# Antibody Fv variants against Coxiella ribosome hibernation promoting factor

The target is ribosome hibernation promoting factor from Coxiella (residues unprefixed): MHIQMTGQGVDISPALRELTEKKLHRIQPCRDEISNIHIIFHINKLKKIVDANVKLPGSTINAQAESDDMYKTVDLLMHKLETQLSKYKAKKGDHR

The starting Fv (heavy chain H:, light chain L:, each numbered sequentially): VH: QITLKESGPTLVKPTQTLTLTCTFSGFSLSTPDVALSWIRQPPGKALEWLASINYLDDKDYNPSLKSRLTVTKDTSKNQVVLTMTNMDPVDTATYYCARLGMMAPGYWGQGTLVTVSS VL: DIQMTQSPSSLSTSVGDRVTITCRASQDISIMLAWYQQKPGKAPKLLIYDASSLHSGVASRFSGSGSGTDFTFTISSLQPEDVATYFCQQVLDPPYTFGQGTKLEIK

All structures and outcomes below are computed predictions, untested by experiment.

## Round 1: H:G101Y

Versus the starting design, H:G101Y is predicted to bind far better. The CDR-H3 glycine only grazes Q64, whereas tyrosine reaches E66 on the same target strand and hydrogen bonds to it. Elsewhere, H:N54 gains a hydrogen bond to N62 and L:S30 loses its packing against T83. Supplying a donor for the E66 carboxylate plausibly drives the gain, and the swap is carried forward.

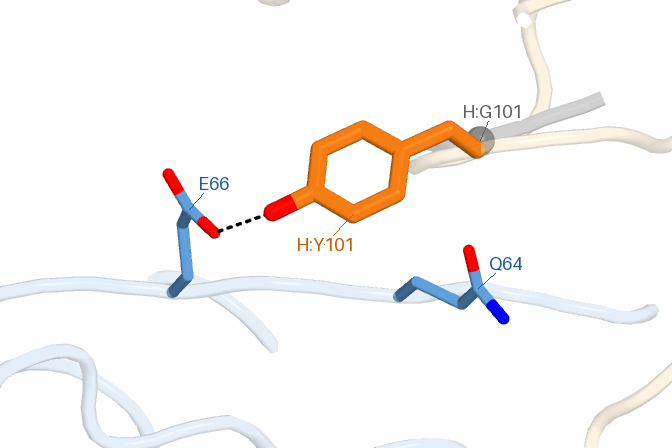
H:G101Y beside Q64 and E66, with the old side chain gray, the new one orange and target residues blue. Each close-up shows one of several predicted models, with close polar atoms joined by dashes; the text goes by what most predictions agree on, which may be fewer bonds.

## Round 2: L:S30T

According to the prediction, the L:S30T variant binds worse than the best design so far. In CDR-L1, serine's hydrogen bond to H79 gives way to packing against H79 and T83, while L:M32 loses contact with Q84. The added methyl group apparently does not repay these losses, so serine stays.

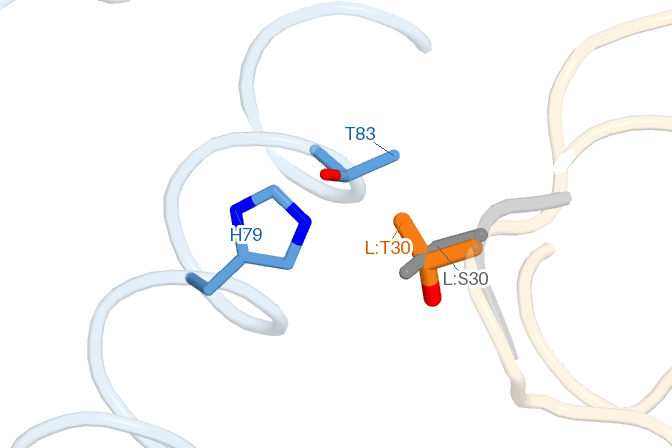
L:S30T with target residues H79 and T83.

## Round 3: L:D50E

When L:D50E is introduced into the best design so far, predicted binding is greatly weakened. The CDR-L2 aspartate forms a salt bridge with K80 on the target helix, but the glutamate variant cannot be placed reliably. Since the charge is unchanged, the extra length may be the problem. Aspartate is retained.

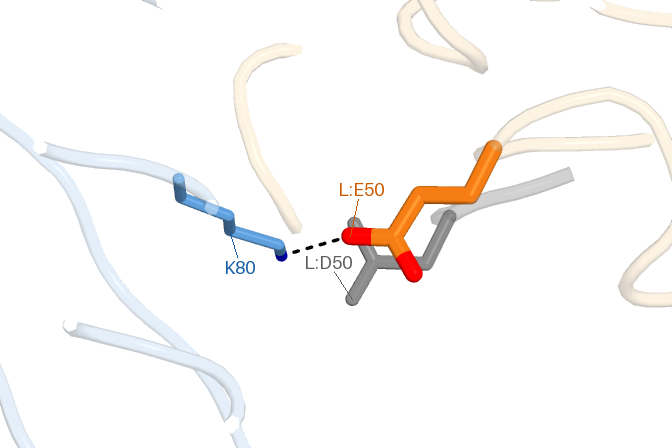
L:D50E beside target residue K80.

## Round 4: H:M102Q

For the H:M102Q variant, binding is expected to deteriorate sharply. The CDR-H3 methionine lies against Q64, A65 and E66, with its backbone hydrogen bonded to Q64. Glutamine keeps all of this and adds hydrogen bonds to E66 and the A65 backbone, so the contacts do not explain the loss. Stripping water from an amide may cost more than those bonds return. The swap is dropped.

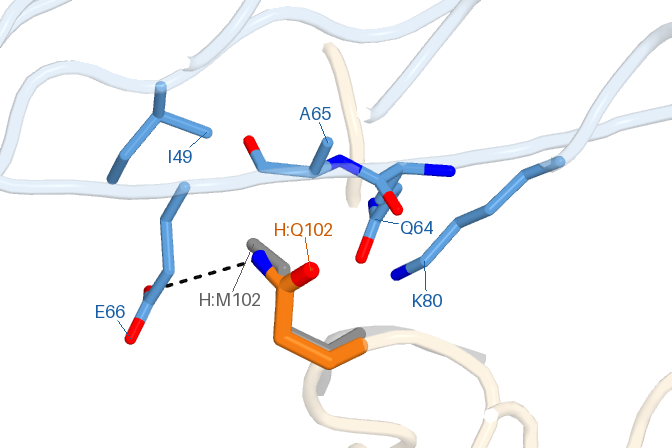
H:M102Q among I49, Q64, A65, E66 and K80.

## Round 5: H:N54D

The computed binding verdict on H:N54D is much worse. The CDR-H2 asparagine hydrogen bonds to N62, while aspartate yields no dependable model of the complex. It has a similar shape but adds charge and lacks the amide donor, either of which could matter. Asparagine stays.

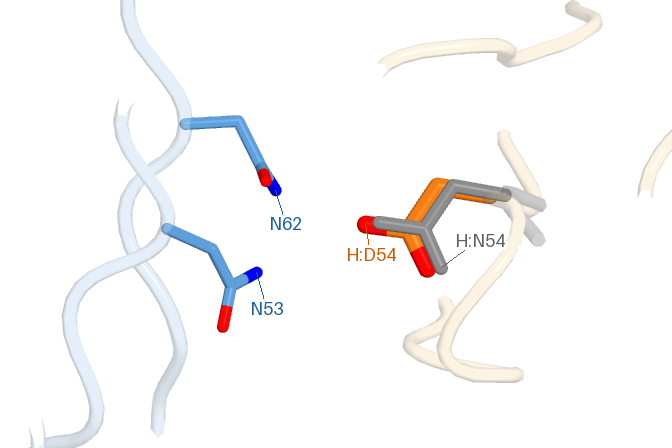
H:N54D laid onto the earlier design's pose, with N53 and N62.

## Round 6: H:Y101F

Versus the best design so far, H:Y101F is predicted to bind worse. Removing the hydroxyl eliminates the hydrogen bond to E66 and leaves a ring that only brushes Q64 and E66. This suggests that tyrosine's polar tip contributes beyond its bulk, and tyrosine is kept.

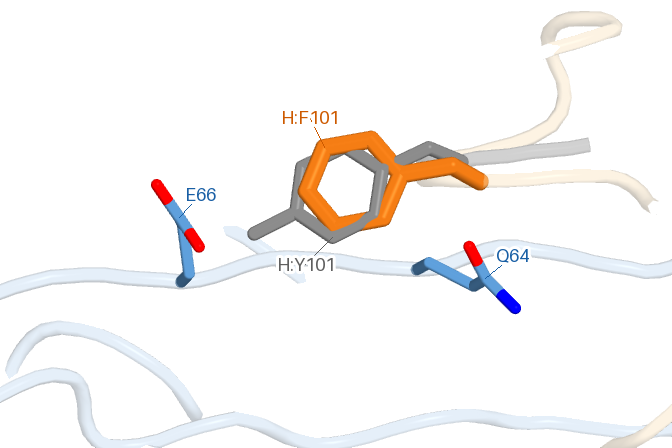
H:Y101F next to Q64 and E66.

## Round 7: H:M102W

According to the prediction, the H:M102W variant binds far worse than the best design so far. Methionine fits along Q64, A65 and E66, but with tryptophan the binding mode is uncertain. A rigid indole may be too large for a site that accepts a slim, flexible chain. Methionine remains.

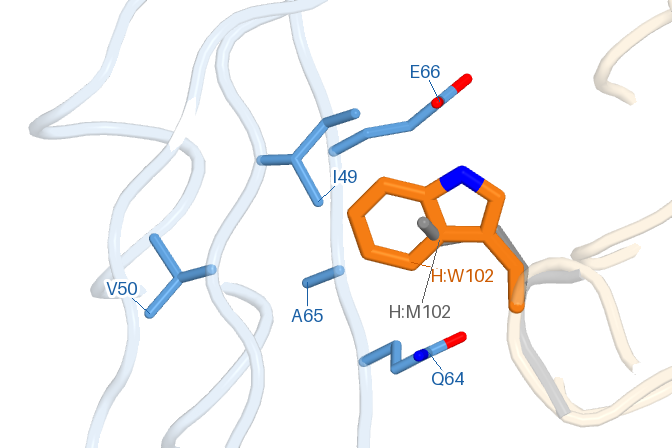
H:M102W laid onto the earlier design's pose, with I49, V50, Q64, A65 and E66.

## Round 8: L:P94E

When L:P94E enters the best design so far, modelled binding is severely weakened. The CDR-L3 proline hydrogen bonds through its backbone to K91. Glutamate might in principle pair with that lysine, yet no reliable complex emerges. Proline, which is retained, may hold the loop in a suitable shape.

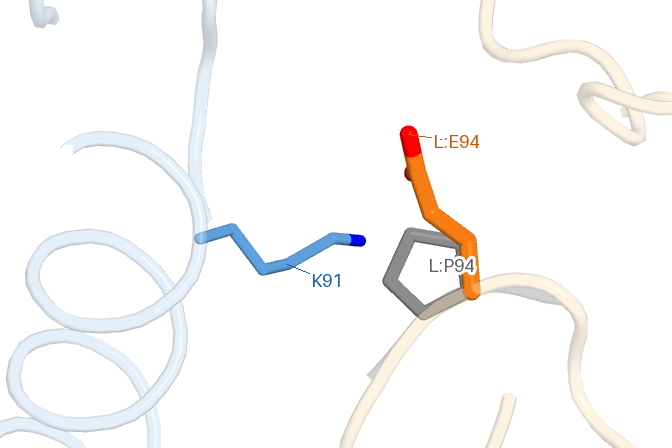
L:P94E superimposed on the earlier design's pose, with K91.

## Round 9: L:L92E

For the L:L92E variant, predicted binding deteriorates greatly. The CDR-L3 leucine rests against T83, Q84 and K87. Glutamate keeps only the K87 packing and forms no salt bridge, and L:M32 also loses Q84. An unpaired charge and reduced contact with Q84 are likely costs. The swap is discarded.

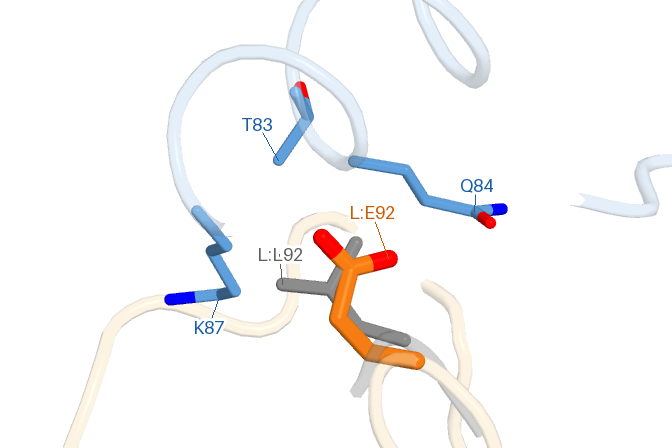
L:L92E with T83, Q84 and K87.

## Round 10: L:M32D

The predicted verdict on L:M32D is much weaker binding. The CDR-L1 methionine spans K80 and Q84. Aspartate still touches K80 and adds a salt bridge to it, but no longer packs against Q84. Nonpolar coverage seems to be worth more than a second acid for a lysine already paired with L:D50, and methionine stays.

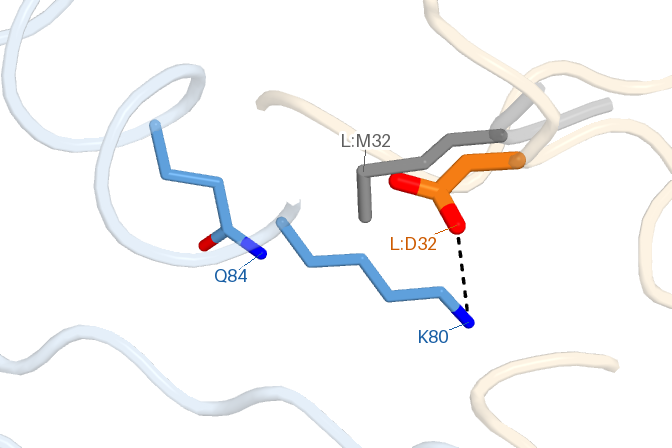
L:M32D beside K80 and Q84.

## Round 11: H:L56E

Versus the best design so far, H:L56E is computed to bind far worse. The CDR-H2 leucine sits against N53, whereas the glutamate variant has no trustworthy placement. An extra acid near H:D58 may be unfavorable, though no contacts are available to confirm this. Leucine is kept.

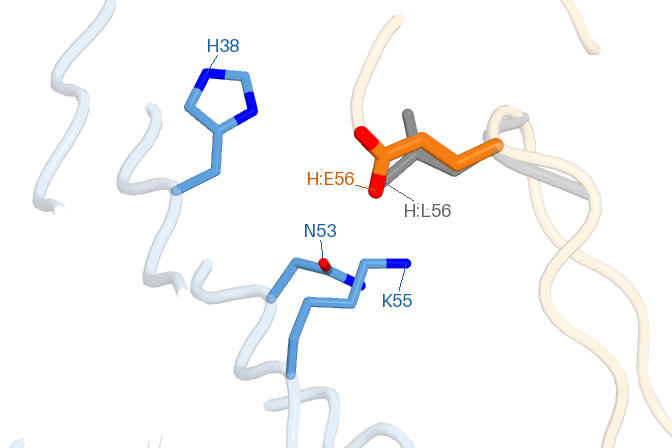
H:L56E laid onto the earlier design's pose, with H38, N53 and K55.

## Round 12: H:D33G

According to the prediction, the H:D33G variant binds better than the best design so far. The CDR-H1 aspartate hydrogen bonds to H42 but presses against the like-charged D51. Glycine instead makes a backbone hydrogen bond to Q64, and new hydrogen bonds link the H:P32 backbone to Q8 and H:Y55 to H38. Relief of repulsion, perhaps aided by a more flexible loop, appears to outweigh the lost bond. The swap is carried forward.

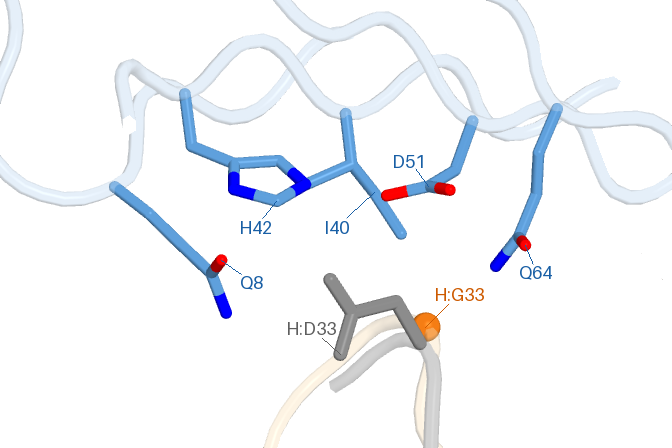
H:D33G among Q8, I40, H42, D51 and Q64.

## Round 13: H:M102Q

When H:M102Q is introduced into the best design so far, now carrying H:G33, predicted binding is weakened. Glutamine preserves the backbone bond to Q64 and the packing along Q64, A65 and E66, but lacks the contact that methionine makes here with I49. This again suggests a preference for a nonpolar chain, and methionine stays.

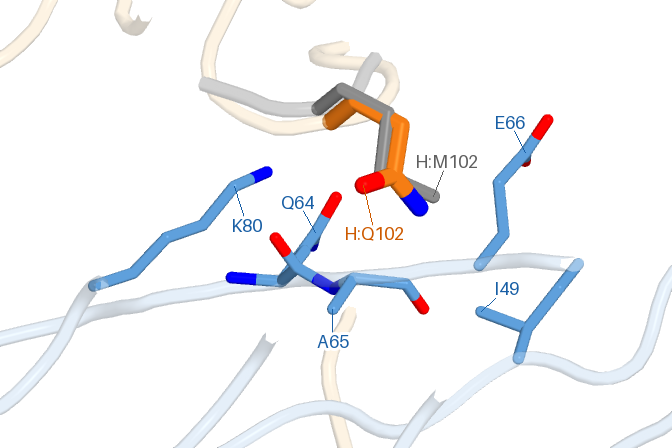
H:M102Q with I49, Q64, A65, E66 and K80.

## Round 14: L:S30R

For the L:S30R variant, binding is expected to fall steeply. Serine here only skims H79 and T83, while arginine packs against T83 and hydrogen bonds to it. L:Y49 gains a hydrogen bond to K47, but L:M32 loses Q84, as it does with threonine. Both larger residues may disturb how the loop sits on the helix. Serine is retained.

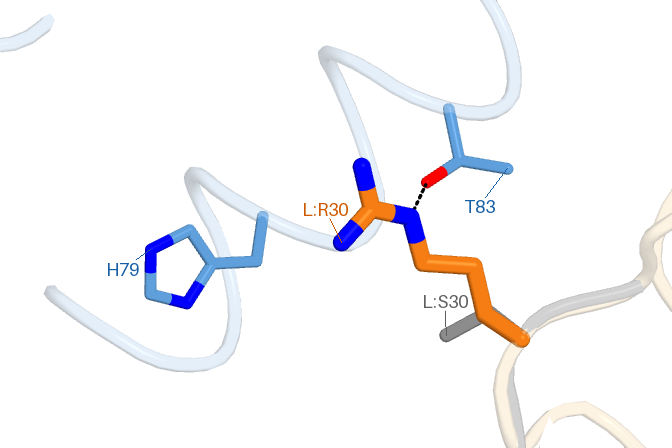
L:S30R next to H79 and T83.

## Round 15: H:L56S

The computed binding verdict on H:L56S is steady. Serine trades leucine's packing against N53 for a hydrogen bond to K55, while H:M102 loses I49 and H:M103 loses its backbone bond to Q64. Gain and losses seem to balance, so a hydrophobic residue appears optional here. The swap is not adopted.

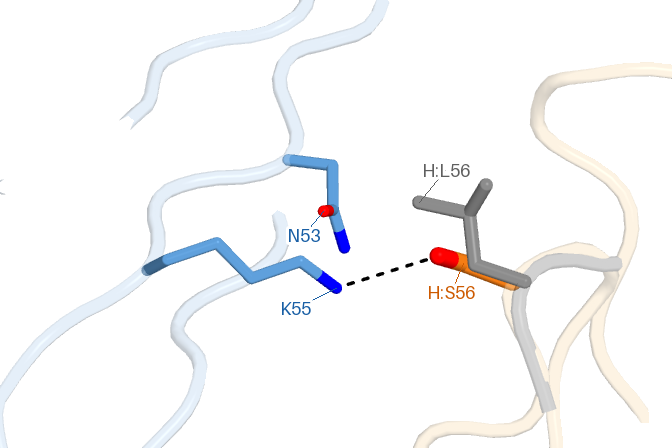
H:L56S beside N53 and K55.

## Round 16: L:Q27F

Versus the best design so far, L:Q27F is predicted to bind better. The CDR-L1 glutamine hydrogen bonds to K87, whereas phenylalanine lies against K87 and A90. Packing also appears between L:I2 and K87 and between L:I31 and K80, and the L:L92 backbone bonds to Q84. Backbone bonds from H:P32 to Q8 and L:D28 to K87 disappear, as does H:D58 packing against T60. Lysine's methylenes and alanine's methyl plausibly offer the ring a nonpolar patch. The swap is carried forward.

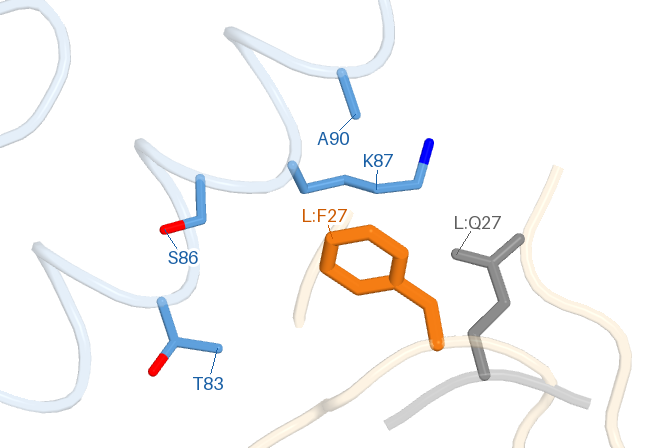
L:Q27F with T83, S86, K87 and A90.

## Round 17: L:L92N

According to the prediction, the L:L92N variant binds about as well as the best design so far. Asparagine gives up T83 and K87 but keeps the packing and backbone bond with Q84, and adds a hydrogen bond to that residue's backbone. L:M32 gains contact with T83, and L:D93 loses its salt bridge to K87. Staying neutral and holding Q84 may be what separates asparagine from glutamate. Leucine remains.

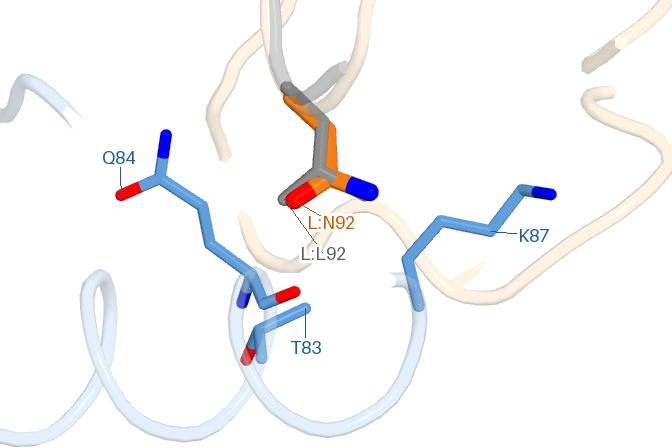
L:L92N beside T83, Q84 and K87.

## H:G101Y + H:D33G + L:Q27F

The best design overall, predicted to bind far better than the start, is: VH: QITLKESGPTLVKPTQTLTLTCTFSGFSLSTPGVALSWIRQPPGKALEWLASINYLDDKDYNPSLKSRLTVTKDTSKNQVVLTMTNMDPVDTATYYCARLYMMAPGYWGQGTLVTVSS VL: DIQMTQSPSSLSTSVGDRVTITCRASFDISIMLAWYQQKPGKAPKLLIYDASSLHSGVASRFSGSGSGTDFTFTISSLQPEDVATYFCQQVLDPPYTFGQGTKLEIK

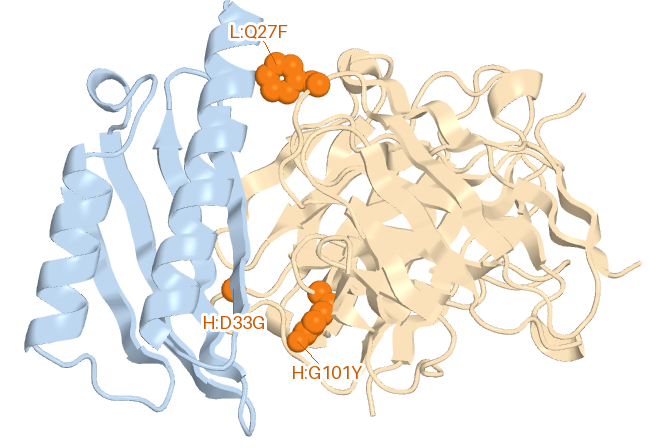
The final complex, with the target pale blue, the binder pale orange and side chains that differ from the start as orange spheres.

Along the target's strands, the predictions favor tyrosine at H:101 to bond with E66, a flexible nonpolar methionine at H:102 along Q64 to E66, and asparagine at H:54 facing N62. Glycine is preferred to an acid at H:33, near D51, while H:56 accepts leucine or serine.

Along the helix, they favor phenylalanine at L:27 against K87 and A90, a small serine at L:30, methionine at L:32 across K80 and Q84, and a short acid at L:50 paired with K80. In CDR-L3 they prefer proline at L:94 and a neutral residue at L:92 that keeps contact with Q84.

The predictions disfavor new acids at H:54, H:56, L:32, L:92 and L:94, even with target lysines nearby, as well as extra bulk at L:30 and polar or oversized replacements at H:102. An added hydrogen bond or salt bridge does not by itself ensure better predicted binding.